# Design review: a minibinder against a Streptomyces peptidase A2 domain-containing protein

Target sequence: MVGDRDDPSASRTSPGAARDVPLRVIERDGRTLAFVPVSIEGRGPFSFALDTGASTSVVGEEVADRVGLERTGERRSVSGIIGTGEVPVARVDRWEVGEIRLDPGEVTVIDLGPPRGSRGIQGLLGSDVLSDFGSITVDYDDGTLTLPAT

Starting binder: QSFKKAFLYDSYSGEIRFVEEDENGNFDLINADTGERLRLNRKELIDFLKSEKGRYRLYVIHGDSSIFFAIPQ

The predicted pose of the binder on its target:
């Protein structure tokens, strides 16, 4: 009988619990790169790297242009292997990680190249966004980012 | 920055290689799917990145730094 109702799709019977976001994890010998799905202004999902060690969140220039993010006129300095540069700051009014809404805020816009293939990087979620949730759990083995219930 | 988290993205195949710099200034590229290692010095890494225009992207992430796109030009 299908009446067992142990179907995982019925897991919505526990709403309001901690909220899970799927991670896609690339791992080799203890090295990891994790991606989360991010939607911006109703578009996406886009593949964002998850990095709690990064202090600033980034949206790829192609994504920012595609969704029409408004640049604020502010620029921020970034540094790298080839030296330093300045990049635009843009405002994001509506965005989600998985199905979880993020507060409006500012991001830097950086040319990350075209998002070719499923492993392309389209942005970075850093600690500026993630710290708003207080404690978070990243489970690389199960492929889950868990955010606390609101 | 002397310590970096970095990886190389192949936009044609979708392959990811982890990139690590050793004490001698050499780089190991570790294919994330196969574990295959390719060891390059700095010049060889730059030449590898430039070998096909627009194909390879090296992303470098620092703890307090933004992601930035490093060569090739």
């Amino acid at each position: 009988m299908v009446g067992d109702r142990d179907d995982p799709s019925a897991s919505r019977t526990s709403p309001g619990a901690a909220r899970d976001v799927p991670l896609r994890v690339i791992e080799r010998d203890g090295r990891t790169l994790a991606f989360v799905p991010v939607s911006i202004e109703g578009r996406g999902p886009f593949s964002f790297a998850l990095d709690t060690g990064a202090s600033t969140s980034v949206v790829g220039e192609e994504v920012a242009d595609r969704v029409g993010l408004e640049r604020t006129g502010e620029r921020r300095s970034v540094s790298g292997i080839i030296g330093t540069g300045e990049v635009p700051v843009a405002r994001v009014d509506r965005w989600e990680v998985g199905e979880i809404r993020l507060d409006p805020g500012e991001v830097t816009v950086i040319d990350l190249g075209p998002p070719r293939g499923s492993r392309g990087i389209q942005g970075l979620l850093g600690s500026d966004v993630l710290s708003d949730f207080g404690s978070i759990t990243v489970d690389y083995d199960d492929g889950t980012l868990t955010l606390p219930a609101t | 920055q002397s310590f970096k988290k970095a990886f190389l993205y192949d936009s044609y195949s979708g392959e990811i290689r982890f990139v690590e710099e050793d004490e001698n200034g050499n780089f190991d590229l570790i294919n994330a799917d196969t574990g295959e290692r390719l060891r390059l010095n700095r010049k060889e890494l730059i030449d590898f990145l430039k070998s096909e225009k627009g194909r390879y992207r090296l992303y470098v992430i620092h703890g307090d730094s933004s992601i930035f796109f490093a060569i090739p030009q």

All structures and binding effects were computed with a model, not measured.

## 1. F69Y

The binder's loop residue Phe69 rested against target Leu112. Variant F69Y was predicted to preserve affinity. Tyr69 lay against target Ile110 instead, and binder Phe3 reached target Ile81. One hydrophobic contact probably stood in for another, and the starting design remained the parent.

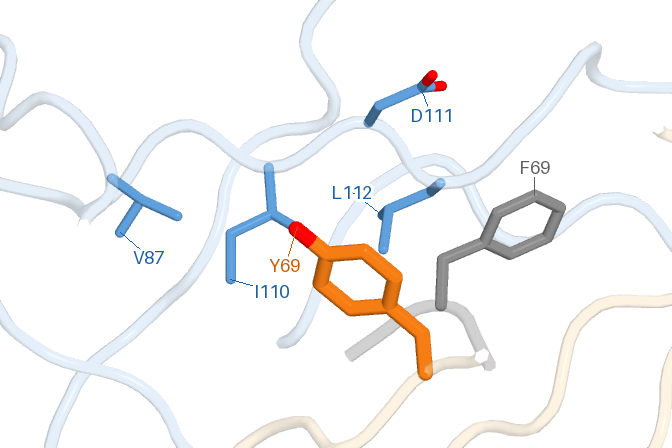
F69Y, with the old side chain in gray, the new one in orange, and target Val87, Ile110, Asp111 and Leu112 in blue. Each close-up shows one of several predicted models, with close polar atoms joined by dashes; only those that persist from model to model count as bonds in the text.

## 2. Y12R and A32S

In the binder's loops, Tyr12 had no stable target contact, while the Ala32 backbone hydrogen-bonded to target Arg28. Predicted affinity after Y12R and A32S stood level with the parent's, and neither was kept. Arg12 found no lasting partner, and Ser32 retained the backbone bond, which may explain the tolerance.

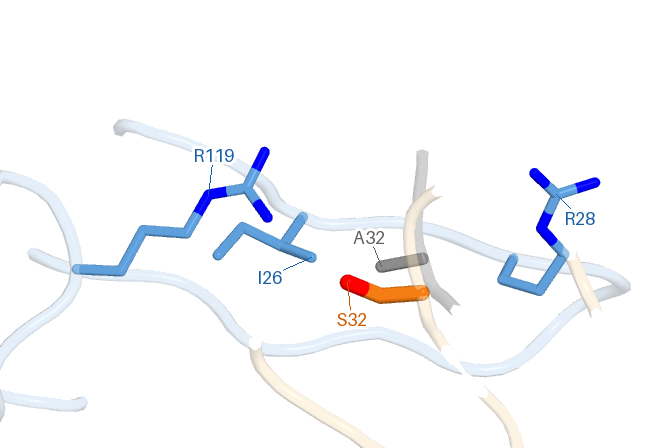
A32S with target Ile26, Arg28 and Arg119.

## 3. A70V

Binder loop residue Ala70 made no consistent contact with the target. In the model, A70V amounted to a neutral change and was set aside. Val70 reached target Ile82, but this hydrophobic contact apparently added little.

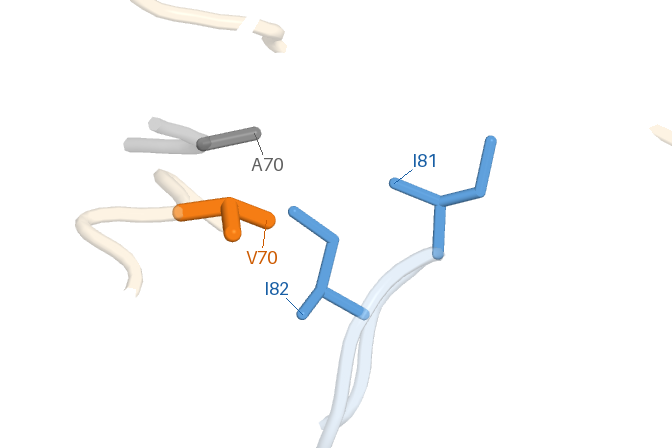
A70V with target Ile81 and Ile82.

## 4. S11E

Ser11, in a binder loop, lay against target Arg116. For S11E, the computed binding verdict was neutral, leaving the parent unchanged. Glu11 only grazed target Pro114 and Arg116, so its negative charge seemingly found no useful pairing with the arginine.

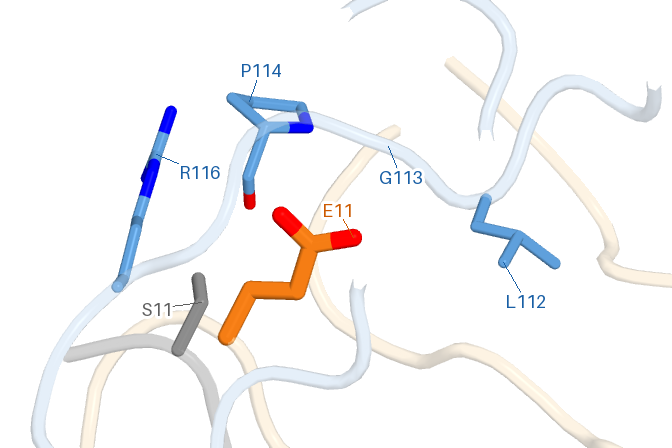
S11E with target Leu112, Gly113, Pro114 and Arg116.

## 5. Y59S

Tyr59, on binder strand 5, contacted target Leu112 and Ile121 and hydrogen-bonded to the Leu112 backbone. The Y59S variant gained predicted affinity and became the parent.

Ser59 had no stable target contact, but the binder shifted. Its Tyr9 now met target Ile121 and bonded to that residue's backbone, while its Tyr12 backbone bonded to target Arg116. Contacts with target Arg119 and Gly113 were lost. Removing the bulky ring probably let the binder settle into a better position.

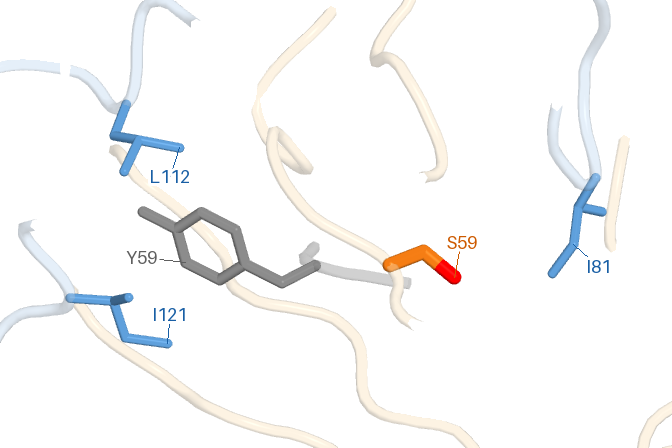
Y59S with target Ile81, Leu112 and Ile121.

## 6. F7V and F18L

Phe7, on binder strand 1, touched target Leu33 and Ile121; Phe18, on strand 2, covered target Arg28, Arg31, Thr32 and Leu33. The F7V/F18L variant was modelled as affinity-preserving and was not retained.

Val7 kept only target Leu33, and Leu18 only target Arg31, adding a backbone hydrogen bond to it. New contacts from binder Tyr9 to target Leu112 and binder Asp28 to target Arg31 may have compensated for the smaller side chains.

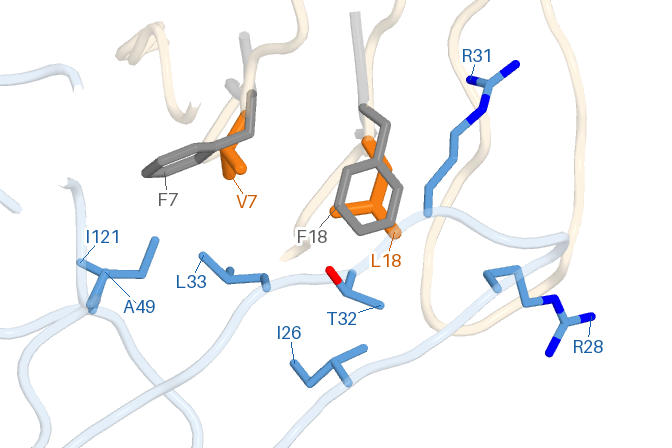
F7V and F18L with target Ile26, Arg28, Arg31, Thr32, Leu33 and Ile121.

## 7. S65E and F68L

Binder loop residues Ser65 and Phe68 touched target Ser55 and Gly80, respectively. After S65E and F68L, computed affinity matched that of the parent, which stayed. Glu65 had no steady partner, and Leu68 merely brushed target Val58 and Leu124. Binder Ile67 and Phe69 picked up target Ser79, possibly offsetting the losses.

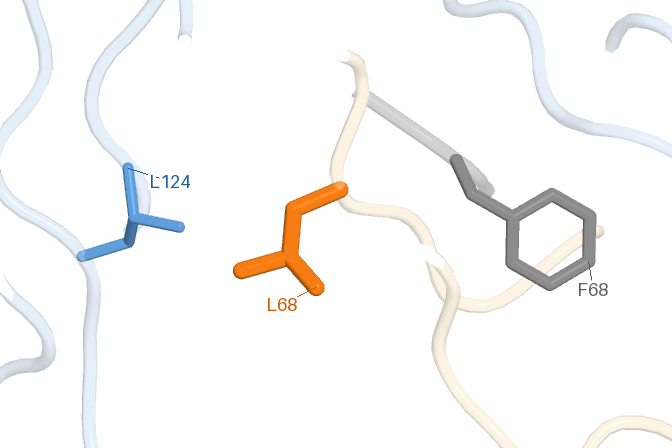
F68L with target Leu124, the old binder superimposed on the new pose.

## 8. S66L

Binder loop residue Ser66 skimmed target Ser79. The prediction for S66L was a neutral change, and it was dropped. Leu66 made no lasting contact, suggesting that the added hydrophobic surface had nothing to bury against.

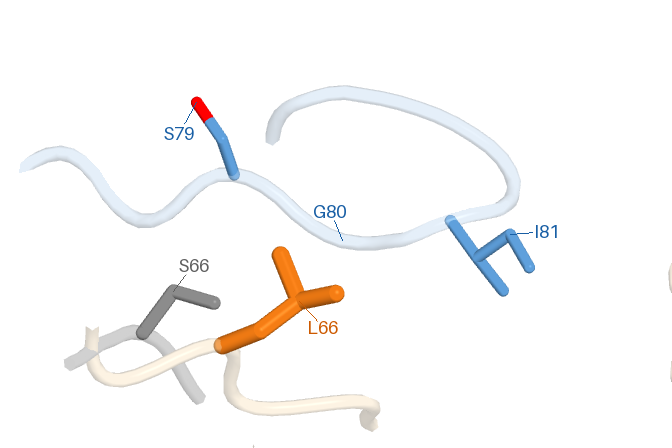
S66L with target Ser79, Gly80 and Ile81.

## 9. Y9V and I67H

Tyr9, on binder strand 1, lay over target Gly120 and Ile121 and hydrogen-bonded to the latter's backbone. Binder loop residue Ile67 lightly touched target Thr56, Val58, Val78 to Gly80, and Ile110. For Y9V with I67H, the predicted binding verdict was unfavorable, and the parent stood.

Val9 still touched target Ile121 but lacked the hydrogen bond, and His67 had no stable contact. Losing tyrosine's reach and hydroxyl is a plausible cause, although neither mutation was tested alone.

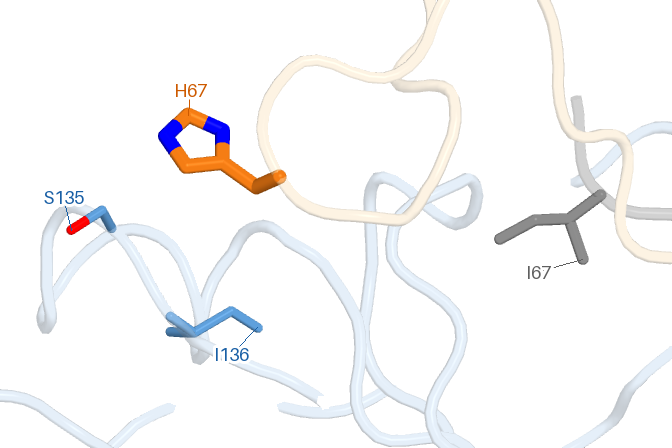
I67H with target Ser135 and Ile136, the old binder superimposed on the new pose.

## 10. I61S

Binder loop residue Ile61 only just reached target Gly53. The I61S variant kept its predicted affinity and was not adopted. Ser61 grazed target Asp51 and Gly53, while binder Ile46 met target Ile82. The side chain at position 61 probably contributed little in this parent.

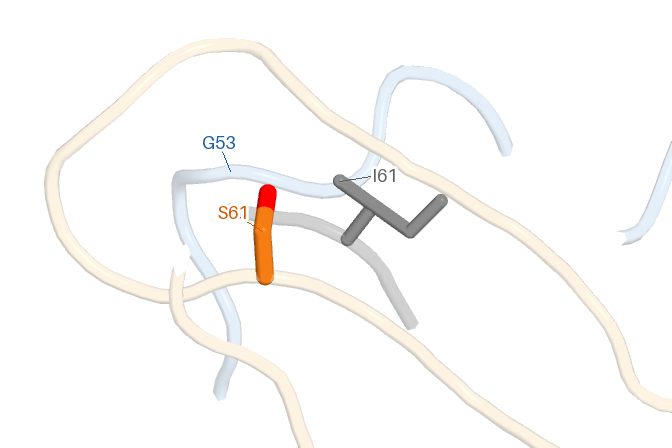
I61S with target Gly53.

## 11. F7S and F18S

The binder's strand residues Phe7 and Phe18 together covered target Arg28, Arg31, Thr32, Leu33 and Ile121. Variant F7S/F18S was predicted to lower affinity sharply and was discarded.

The model could not place it reliably, so no new contacts could be read. Since valine and leucine had been tolerated, the pair likely needed hydrophobic bulk more than aromatic rings. Each position's share of the loss remained unknown.

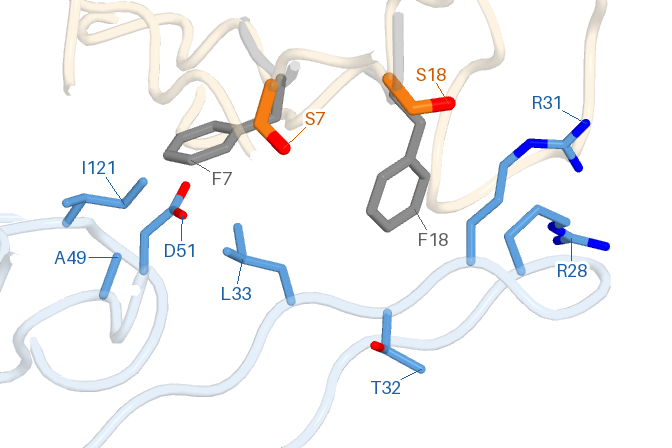
F7S and F18S overlaid on the parent's pose, with target Arg28, Arg31, Thr32, Leu33 and Ile121.

## 12. E20D and I61S

Glu20, on binder strand 2, formed a salt bridge with target Arg31, and binder Ile61 brushed target Gly53. Modelled affinity after E20D and I61S stood level with the parent's, so neither advanced.

The shorter Asp20 preserved the salt bridge, and Ser61 hydrogen-bonded to target Asp51. Binder Ile46 gained target Ile82 while binder Arg57 lost target Leu112, so gains and losses may have cancelled.

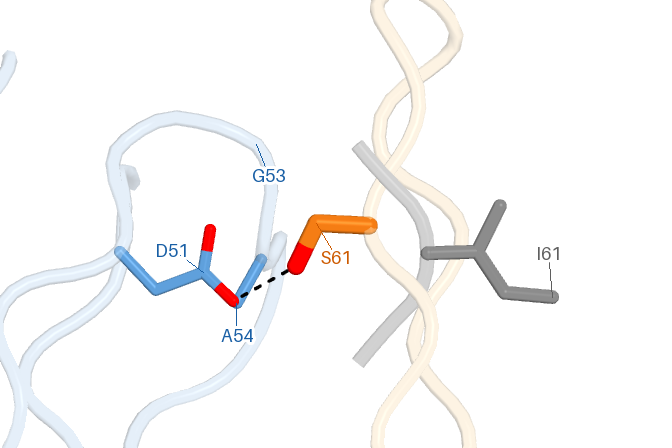
I61S with target Asp51, Gly53 and Ala54.

## 13. S65E

Binder Ser65 rested on target Ser55. Taken alone, S65E was computed to be a neutral change and was left out. Glu65 only skimmed target Gly53, suggesting that the original loop contact was dispensable.

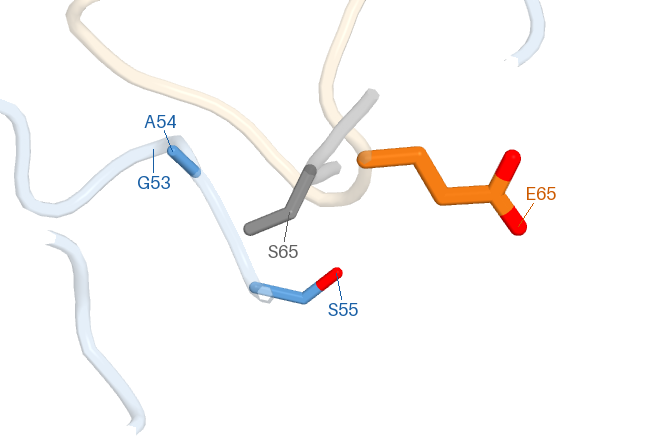
S65E with target Gly53, Ala54 and Ser55.

## 14. S11T

In this parent, binder Ser11 made only glancing contact with target Leu112, Gly113, Pro114 and Arg116. For S11T, the predicted binding verdict was favorable, and the variant became the parent.

Thr11 sat against target Leu112, and its backbone hydrogen-bonded to target Arg116, although binder Arg57 lost Leu112. Threonine's extra methyl group probably seated the loop on the leucine, a role less suited to the long, charged glutamate tried on the starting design.

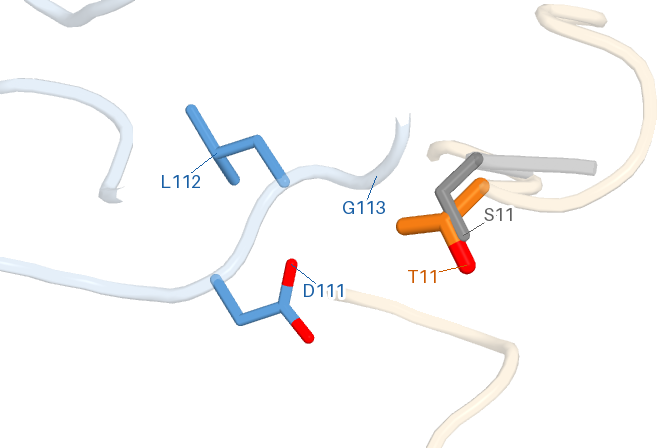
S11T with target Asp111, Leu112 and Gly113.

## 15. F69Y

Binder Phe69 now lay against target Ile110. The F69Y variant again kept its predicted affinity and was not carried forward. Tyr69 moved to target Gly80 and Ile81, apparently another even exchange.

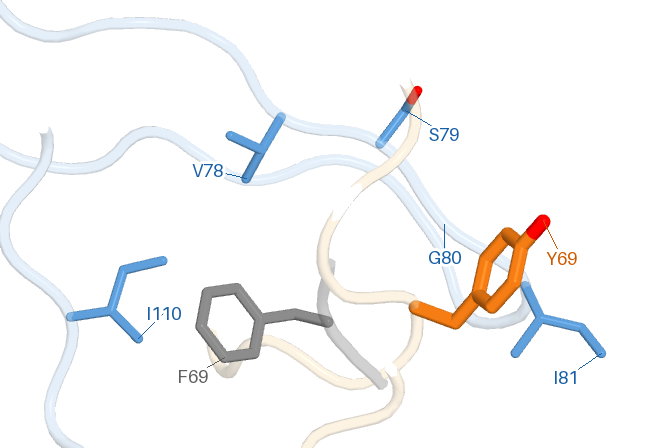
F69Y with target Val78, Ser79, Gly80, Ile81 and Ile110.

## 16. A32W

Binder Ala32 held target Arg28 through a backbone hydrogen bond. Predicted affinity after A32W fell below that of the parent, which was retained.

Trp32 kept the bond and added contacts with target Ile26, Glu27, Arg31 and Thr32, but binder Phe18 lost target Arg28. The large indole may have crowded a site that accommodated alanine or serine.

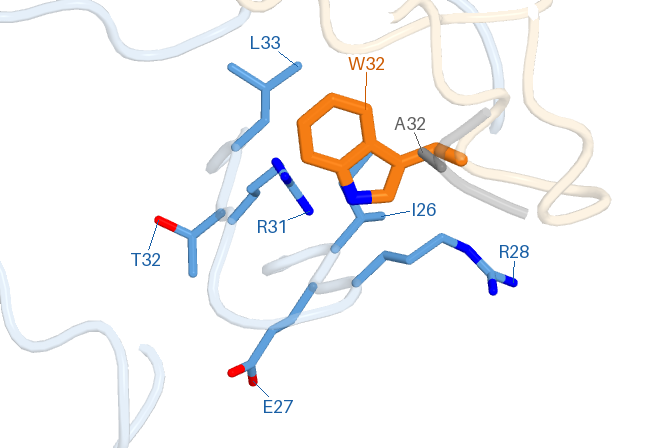
A32W with target Ile26, Glu27, Arg28, Arg31, Thr32 and Leu33.

## 17. R57L and F68L

Arg57, on binder strand 5, hydrogen-bonded to the backbone of target Asp111, and binder Phe68 grazed target Ser79. Together, R57L and F68L were a predicted improvement, and both were kept.

Leu57 settled against target Leu124, while Leu68 only brushed target Ser79 and Gly80. Binder Ile61 gained contact with target Leu33 and a backbone hydrogen bond to target Thr52. Replacing a charged side chain with leucine-to-leucine packing plausibly helped, but no step isolated either mutation.

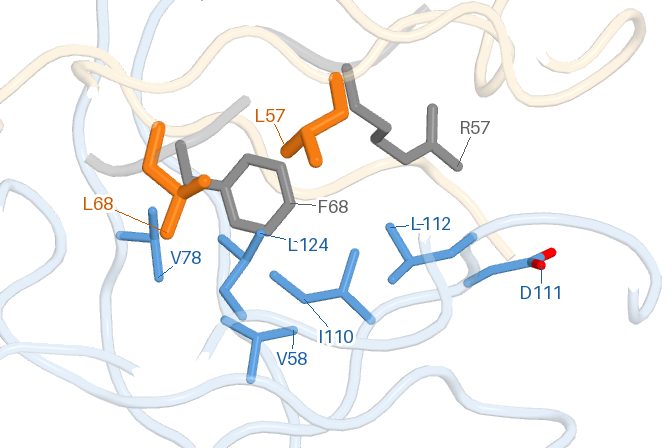
R57L and F68L with target Val58, Val78, Ile110, Asp111, Leu112 and Leu124.

## The best design and what the predictions favor

The best design carried S11T, R57L, Y59S and F68L. It was predicted to bind far better than the start, with a confidently modelled interface.

Final binder: QSFKKAFLYDTYSGEIRFVEEDENGNFDLINADTGERLRLNRKELIDFLKSEKGRYLLSVIHGDSSILFAIPQ

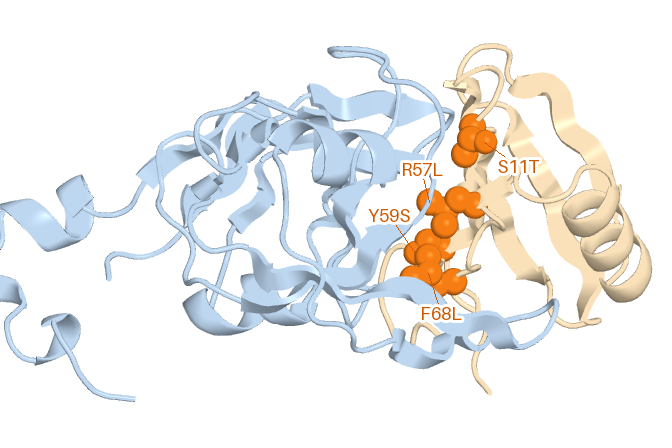
The final complex, with the target in pale blue, the binder in pale orange, and side chains that differ from the start as orange spheres.

The predictions favored hydrophobic side chains at binder positions 7 and 18, which joined Ile16 in covering the target patch around Ile26, Leu33 and Ile121. Nearby, they favored keeping binder Tyr9, bonded to the backbone of target Ile121, and placing threonine at 11 against target Leu112. Either acid at binder position 20 paired with target Arg31, and a small residue at 32 suited the backbone bond to target Arg28.

On binder strand 5, the preferred design had Leu57 against target Leu124 and a small Ser59, which ultimately hydrogen-bonded to target Asp51. The binder's Ile61 backbone bonded to target Thr52 and Gly53, while its helix covered target Ile81 and Ile82 with Arg42, Leu45, Ile46, Leu49 and Lys50.

The model disfavored serines at both 7 and 18, tryptophan at 32, tyrosine at 59, and Y9V combined with I67H. Steps confined to binder positions 65 to 70 brought no predicted gain.